A nanobody against a HicA family toxin

The surface covered by this nanobody lay on a type II toxin-antitoxin system HicA family toxin from Mucilaginibacter. Its strands displayed a hydrophobic patch, bordered by two arginines and by a loop carrying a phenylalanine and a lysine. All structures and binding effects described here were inferred by computation, not observed in experiments.

The target sequence: MLTLTTHTLEKLEMLLKTSGYRVRYEKGNFKTGACLLQSSKMIVVNKFSNLESRIQSLVELLRELEIDHKQLDEKQIAFLHQLKQTNLQL

The starting nanobody: QVQLVEYGGGSVQAGGYLRLSCVASGSIYNILVTGWYRQAPGKERELVASIFSDGETEYADSVKGRFTISRDNAKNTVYLQMNSLKPEDTAVYYCAALRLMGRLPTYWGQGTQVTVSS

Structure prediction before any mutation:
């Protein structure tokens, strides 16, 4: 079970960044999501969303995306496996 | 919703230059990024250059130092200045824009041919 803290959000963001994604926070009327511009992988987070929604969205994205492990350290790989095996209860 | 039209394609000799324009019209507010892509025959479409709403730019390694992307907001136009052109730059060049709305839609132009002869 994930703790809903800014530390958890930071760990999720770092996992995405280390795996090659750019994470951008933007204001607007859109759903947080992945956008693949061919040579640049990008996650766009809705800046109006609250902490819980941000964590939930990034966990869902990390479960969907094929994450390259080559750049991840052992702690990040373990965290990713935890996310894929844990039923998220918020 | 968003229409993109490319201008400025054509034929030049190696070492020449061209300037492409991408003119946007329609519901063009909240565009996060506009980019130039190219597709040579038998190859996948690749990003050439992009410019974000905050002015950040990005270039493919193969064009760094030769191509420059810029934007004129008053004209709703994004430019690609292509200098020191090589035969391998021959491709159809497409403009694309990402809008910060809904499910982050991407809009594409129909493309303009650039041909560089040796």
């Amino acid at each position: 079970m994930l703790t809903l803290t800014t530390h958890t959000l930071e760990k999720l963001e770092m996992l995405l960044k280390t795996s090659g994604y750019r994470v951008r926070y933007e204001k607007g009327n859109f759903k947080t999501g992945a956008c693949l511009l061919q040579s640049s992988k990008m996650i766009v987070v809705n800046k109006f969303s609250n902490l819980e929604s941000r964590i939930q969205s990034l966990v869902e994205l990390l479960r969907e995306l094929e994450i390259d492990h080559k750049q991840l350290d052992e702690k990040q790989i373990a965290f990713l496996h935890q996310l894929k095996q844990t039923n998220l209860q918020l | 919703q968003v229409q993109l039209v490319e201008y400025g394609g054509g034929s030049v000799q190696a070492g020449g230059y061209l300037r492409l324009s991408c003119v946007a019209s329609g519901s063009i507010y909240n565009i996060l990024v506009t980019g130039w892509y190219r597709q040579a025959p038998g190859k996948e479409r690749e990003l050439v250059a992009s410019i974000f709403s905050d002015g950040e730019t990005e270039y493919a390694d193969s064009v760094k130092g030769r191509f420059t992307i810029s934007r004129d907001n008053a004209k709703n136009t994004v430019y690609l200045q292509m200098n020191s052109l090589k035969p391998e730059d021959t491709a159809v060049y497409y403009c694309a824009a990402l809008r910060l709305m809904g499910r982050l839609p991407t809009y594409w132009g129909q493309g303009t041919q650039v041909t560089v002869s040796s």

Numbering runs sequentially along each chain, and every swap was in the nanobody. Initially, its acidic CDR2 residues paired with the target's Arg22 and Arg24, CDR1 and the framework met the patch and its rim, and CDR3 reached the loop. Each variant was compared with the parent sequence, meaning the best design so far.

The first variant changed Leu100 to Phe, Gly102 to Arg and Leu104 to Phe in CDR3. Both leucines had touched the target's Phe30, while the glycine made backbone hydrogen bonds to its Asn29 and Lys31. Computed binding went down. No reliable pose emerged, although the bulkier side chains may have crowded the loop.

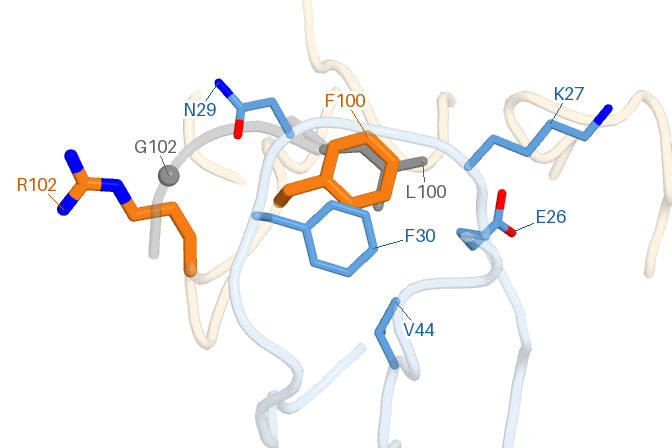
Leu100 to Phe and Gly102 to Arg near target Asn29 and Phe30, with old side chains gray, new ones orange and target residues blue. The close-ups each come from a single predicted structure, whose polar contacts are dashed; the discussion ignores those that don't recur across predictions.

Next came Thr106 to Val, at a CDR3 position with no stable target contact. This was predicted to be advantageous and was kept. Val106 and framework Trp108 both now met the target's Leu37, suggesting that a methyl in place of a hydroxyl suited this greasy neighbor.

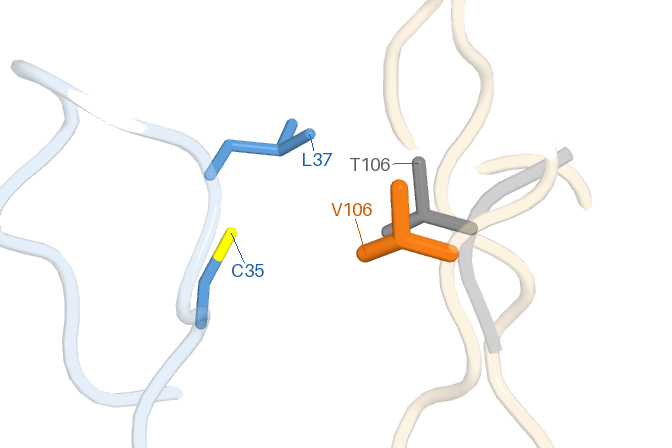
Thr106 to Val beside target Cys35 and Leu37.

Another variant combined Leu32 to Ile, Leu100 to Arg and Gly102 to Ala. Leu32, in CDR1, had rested against the target's Glu26 and Val44, Leu100 against its Glu26 and Phe30, and Gly102 against its loop backbone. The predicted loss was large. Without a dependable pose, no single swap could be blamed.

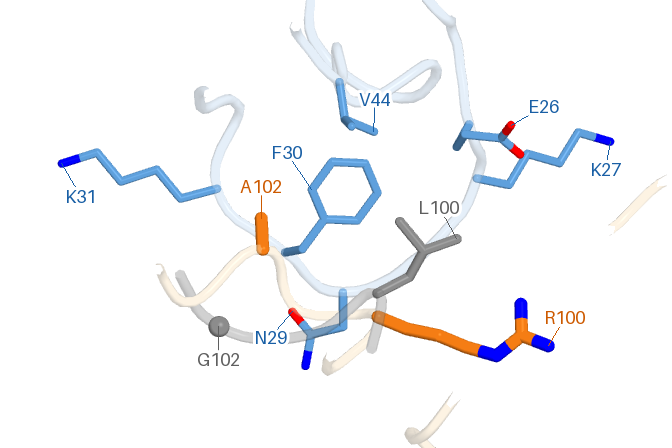
Leu100 to Arg and Gly102 to Ala, overlaid on the parent pose near target Glu26 and Phe30.

Leu32 to Thr, Leu98 to Ile and Leu104 to Ile followed. Leu32 and Leu104 had shared the target's Val44, and Leu98, in CDR3, had covered its Cys35. Computed binding fell sharply, and the pose became uncertain. All three replacements branch next to the backbone, but their separate effects were unresolved.

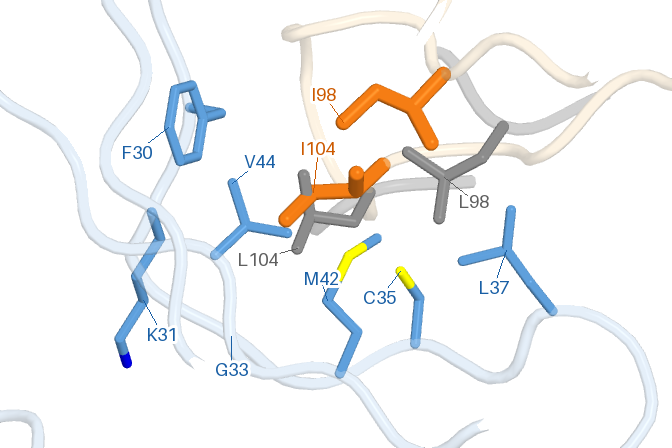
Leu104 to Ile and Leu98 to Ile near target Phe30, Cys35 and Val44.

Leu104 to Val was then made alone, where the leucine had contacted the target's Phe30, Gly33 and Val44. It was predicted to be very damaging. No trustworthy pose remained; in this parent sequence, CDR3 may have needed leucine's shape.

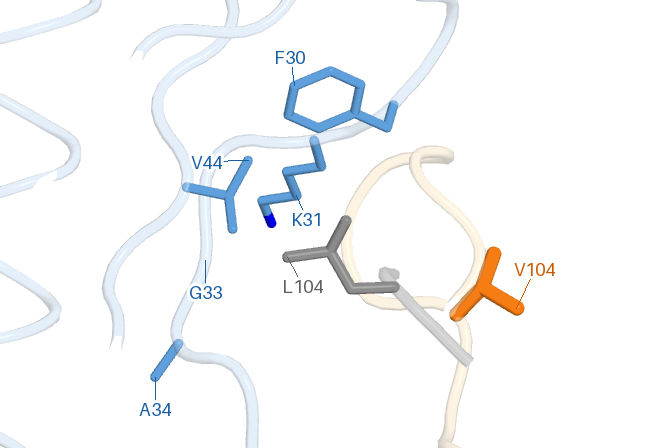
Leu104 to Val, overlaid on the parent pose near target Phe30, Gly33 and Val44.

Leu100 to Val and Leu104 to Tyr altered both leucines beside the target's Phe30. The pair was expected to reduce affinity greatly. The complex could not be placed reliably, leaving the cause open.

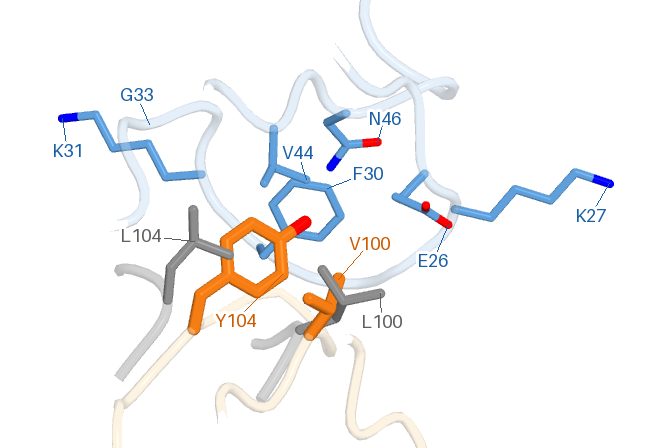
Leu104 to Tyr and Leu100 to Val, overlaid on the parent pose around target Phe30 and Val44.

Arg103 to Lys changed a CDR3 residue that had sat near the target's similarly charged Lys31. It was predicted to be tolerated, with no clear change, and was not adopted. Lys103 made no lasting contact, and Trp108 left the target's Leu37. Lysine preserved the positive charge, perhaps explaining the indifference.

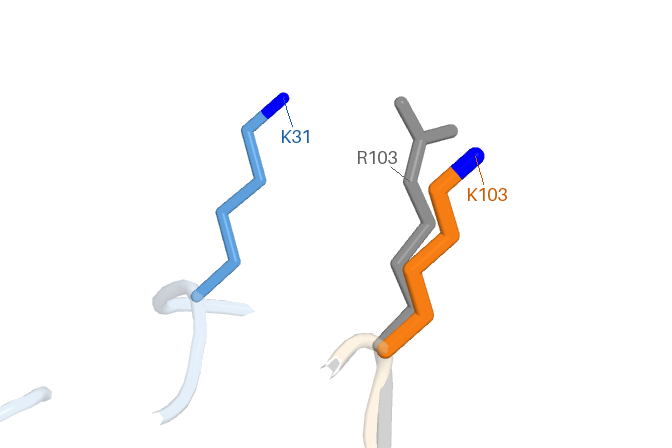
Arg103 to Lys near target Lys31.

Leu32 to Gln came with Glu56 to Gln in CDR2. The leucine had touched the target's Glu26 and Val44, and the glutamate had formed salt bridges with its Arg22 and Arg24. Computed binding dropped steeply. No pose was dependable, but losing either a hydrophobic side chain or a negative charge could have contributed.

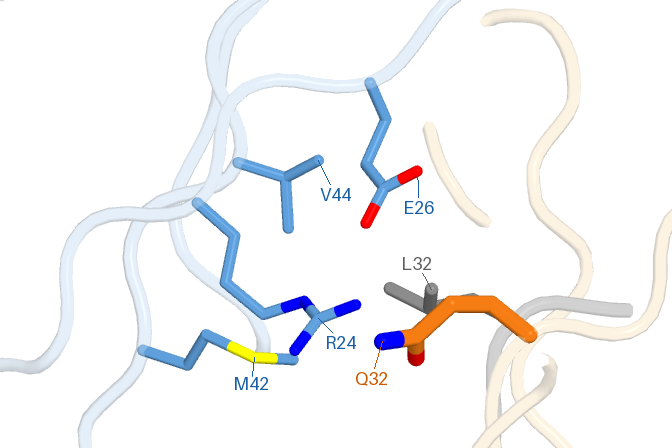
Leu32 to Gln, overlaid on the parent pose near target Glu26 and Val44.

Met101 to Tyr was paired with Arg103 to Tyr in CDR3. The methionine had grazed the target's Asn29 and Phe30, with the arginine near its Lys31. Computed binding went up, and both swaps stayed. Tyr101 remained peripheral, whereas Tyr103 lay against that lysine. Replacing charge repulsion with aromatic packing plausibly helped, though neither swap was tested alone.

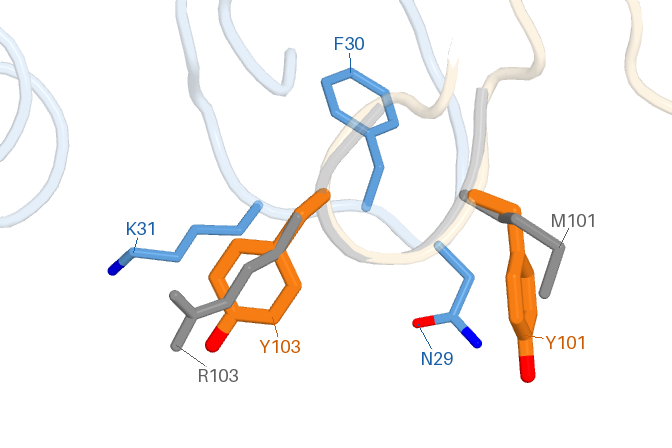
Met101 to Tyr and Arg103 to Tyr beside target Asn29, Phe30 and Lys31.

Then came Val33 to Tyr in CDR1 and Gly102 to Gln. The valine had touched the target's Leu37, and the glycine had bonded to its loop. A predicted gain made this the parent sequence. Tyr33 reached the target's Met42 as well as Leu37, possibly filling more space, while Gln102 retained the backbone bonds. Elsewhere, nanobody Tyr37 hydrogen-bonded to target Ser40, Arg45 met target Gln38, and Phe52 met target Arg22.

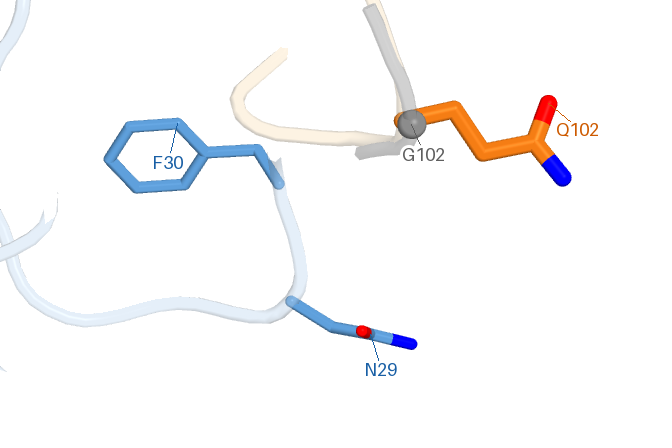
Gly102 to Gln beside target Asn29 and Phe30.

Ile28 to Thr and Tyr29 to Asp, in CDR1, accompanied Leu98 to Ile. Only the leucine had held a target contact, with Cys35. The set was expected to enhance affinity and was carried forward. Ile98 spanned the target's Cys35, Leu37 and Met42, although Tyr33 loosened from Leu37. Thr28 and Asp29 made no stable contact, so broader coverage of the patch seemed a likely, unproven explanation.

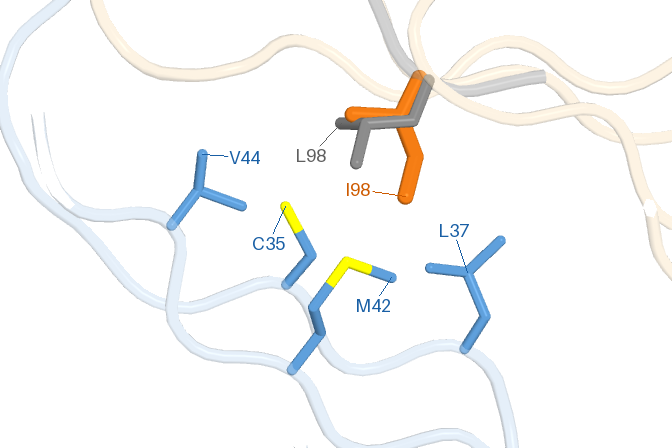
Leu98 to Ile among target Cys35, Leu37 and Met42.

The next variant changed Leu100 to Val and Tyr101 to Asn. The leucine had lain against the target's Glu26 and Phe30, while the tyrosine skimmed its loop. A large predicted loss followed. Val100 kept only Phe30, and Gln102 lost both backbone bonds, suggesting that the swaps had unseated CDR3.

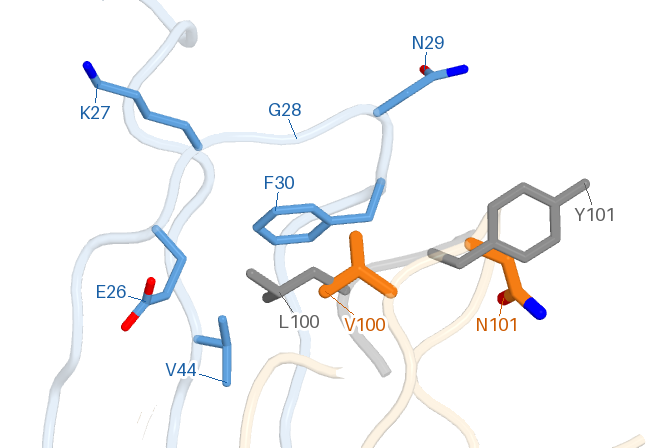
Leu100 to Val and Tyr101 to Asn near target Glu26, Asn29 and Phe30.

Thr57 to Ile in CDR2 joined Leu104 to Val and Pro105 to Thr in CDR3. Of these, only the leucine had steadily touched the target, at Phe30, Gly33, Cys35 and Val44. Computed binding rose, and all three were kept. Val104 held the same partners, Leu100 gained target Val44, and Val106 gained target Cys35, while Glu56 lost target Arg22 and Tyr103 lost target Lys31. Valine at 104 had earlier been predicted to be very damaging, so the intervening swaps or the removal of proline may have let CDR3 accommodate it.

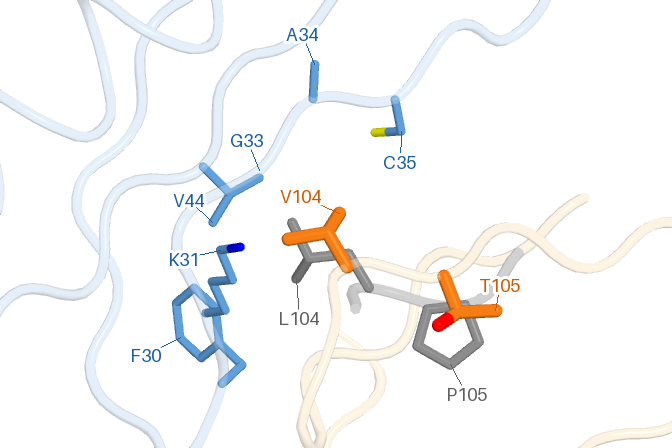
Leu104 to Val and Pro105 to Thr near target Phe30, Gly33, Cys35 and Val44.

Gln102 to Gly restored the starting residue where glutamine had bonded to the target's Asn29 and Lys31. Computed binding was essentially unchanged, and glutamine stayed. Glycine made the same bonds, consistent with the backbone doing the work here.

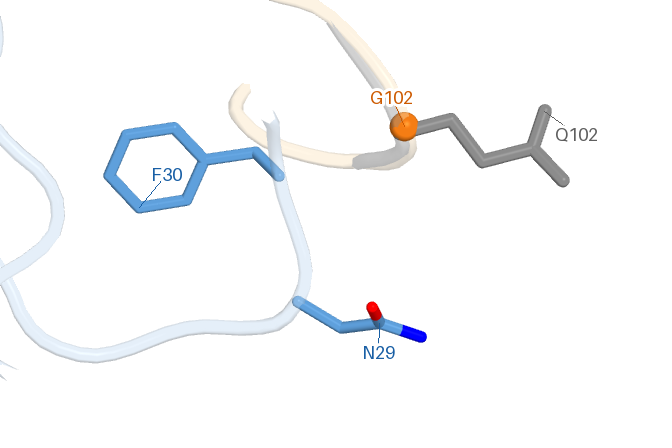
Gln102 to Gly beside target Asn29 and Phe30.

Tyr33 to Val removed a ring that by now only brushed the target's Leu37, Ser40 and Met42. It was predicted to be strongly damaging. Val33 had no lasting contact, and Ile98 lost the target's Met42. The ring may have supported neighboring packing, since its own light contacts hardly explained the effect.

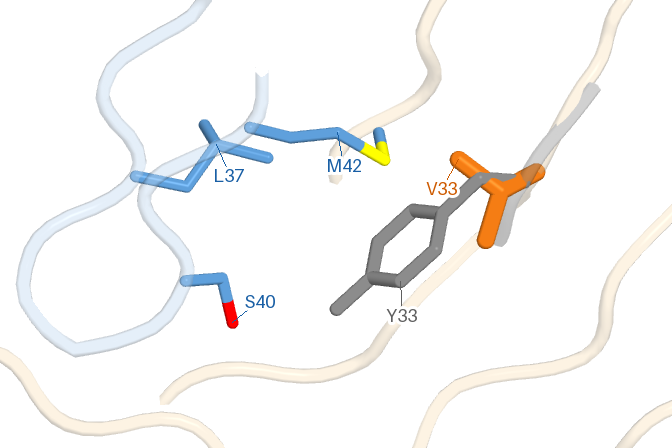
Tyr33 to Val near target Leu37, Ser40 and Met42.

Phe52 to Leu in CDR2 was combined with Leu100 to Ile. The phenylalanine had covered the target's Arg24 and Met42, and the leucine its Glu26, Phe30 and Val44. This variant was expected to reduce affinity. Leu52 missed Met42 and Ile100 missed Val44, so thinner hydrophobic packing at either site was a plausible cause.

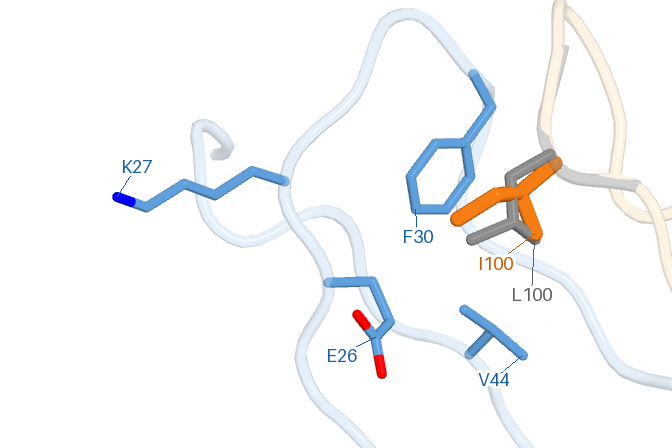
Leu100 to Ile near target Glu26, Phe30 and Val44.

Phe52 to Asp put an acid where the ring had met the target's Arg24 and Met42. Computed binding went far down. Asp52 formed a salt bridge with Arg24, but Glu56 lost its own, and the contact with Met42 vanished. The swap apparently traded one salt bridge for another while giving up packing.

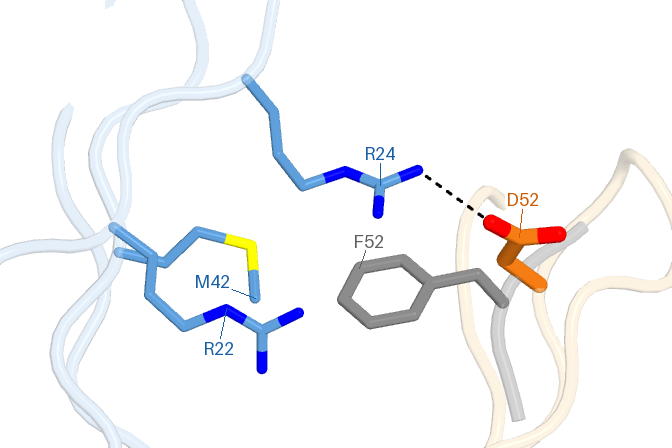
Phe52 to Asp near target Arg22, Arg24 and Met42.

The best design overall was the parent sequence completed by Thr57 to Ile, Leu104 to Val and Pro105 to Thr. It also carried Thr28, Asp29, Tyr33, Ile98, Tyr101, Gln102, Tyr103 and Val106. Its interface was modelled with confidence, and its predicted gain over the start was large.

The final nanobody: QVQLVEYGGGSVQAGGYLRLSCVASGSTDNILYTGWYRQAPGKERELVASIFSDGEIEYADSVKGRFTISRDNAKNTVYLQMNSLKPEDTAVYYCAAIRLYQYVTVYWGQGTQVTVSS

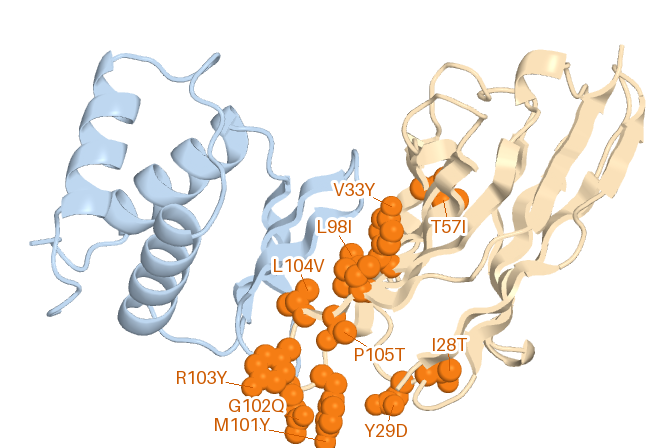
The whole final complex, with the target pale blue, the nanobody pale orange and side chains that differ from the start as orange spheres.

The predictions favored a closely fitted aliphatic core: nanobody Leu32, Ile98, Leu100, Val104 and Val106 over the target's Phe30, Cys35, Leu37, Met42 and Val44. Around it they favored aromatic rings at nanobody positions 33 and 52, acids at 54, 56 and 58 facing the target's arginines, and a backbone at 102 bonded to the target's loop. An uncharged residue at 103 may also have helped. They disfavored valine at 33, aspartate at 52, and every combination that replaced Leu32 or Leu100. Position 104 depended on context, with valine favored only alongside other swaps.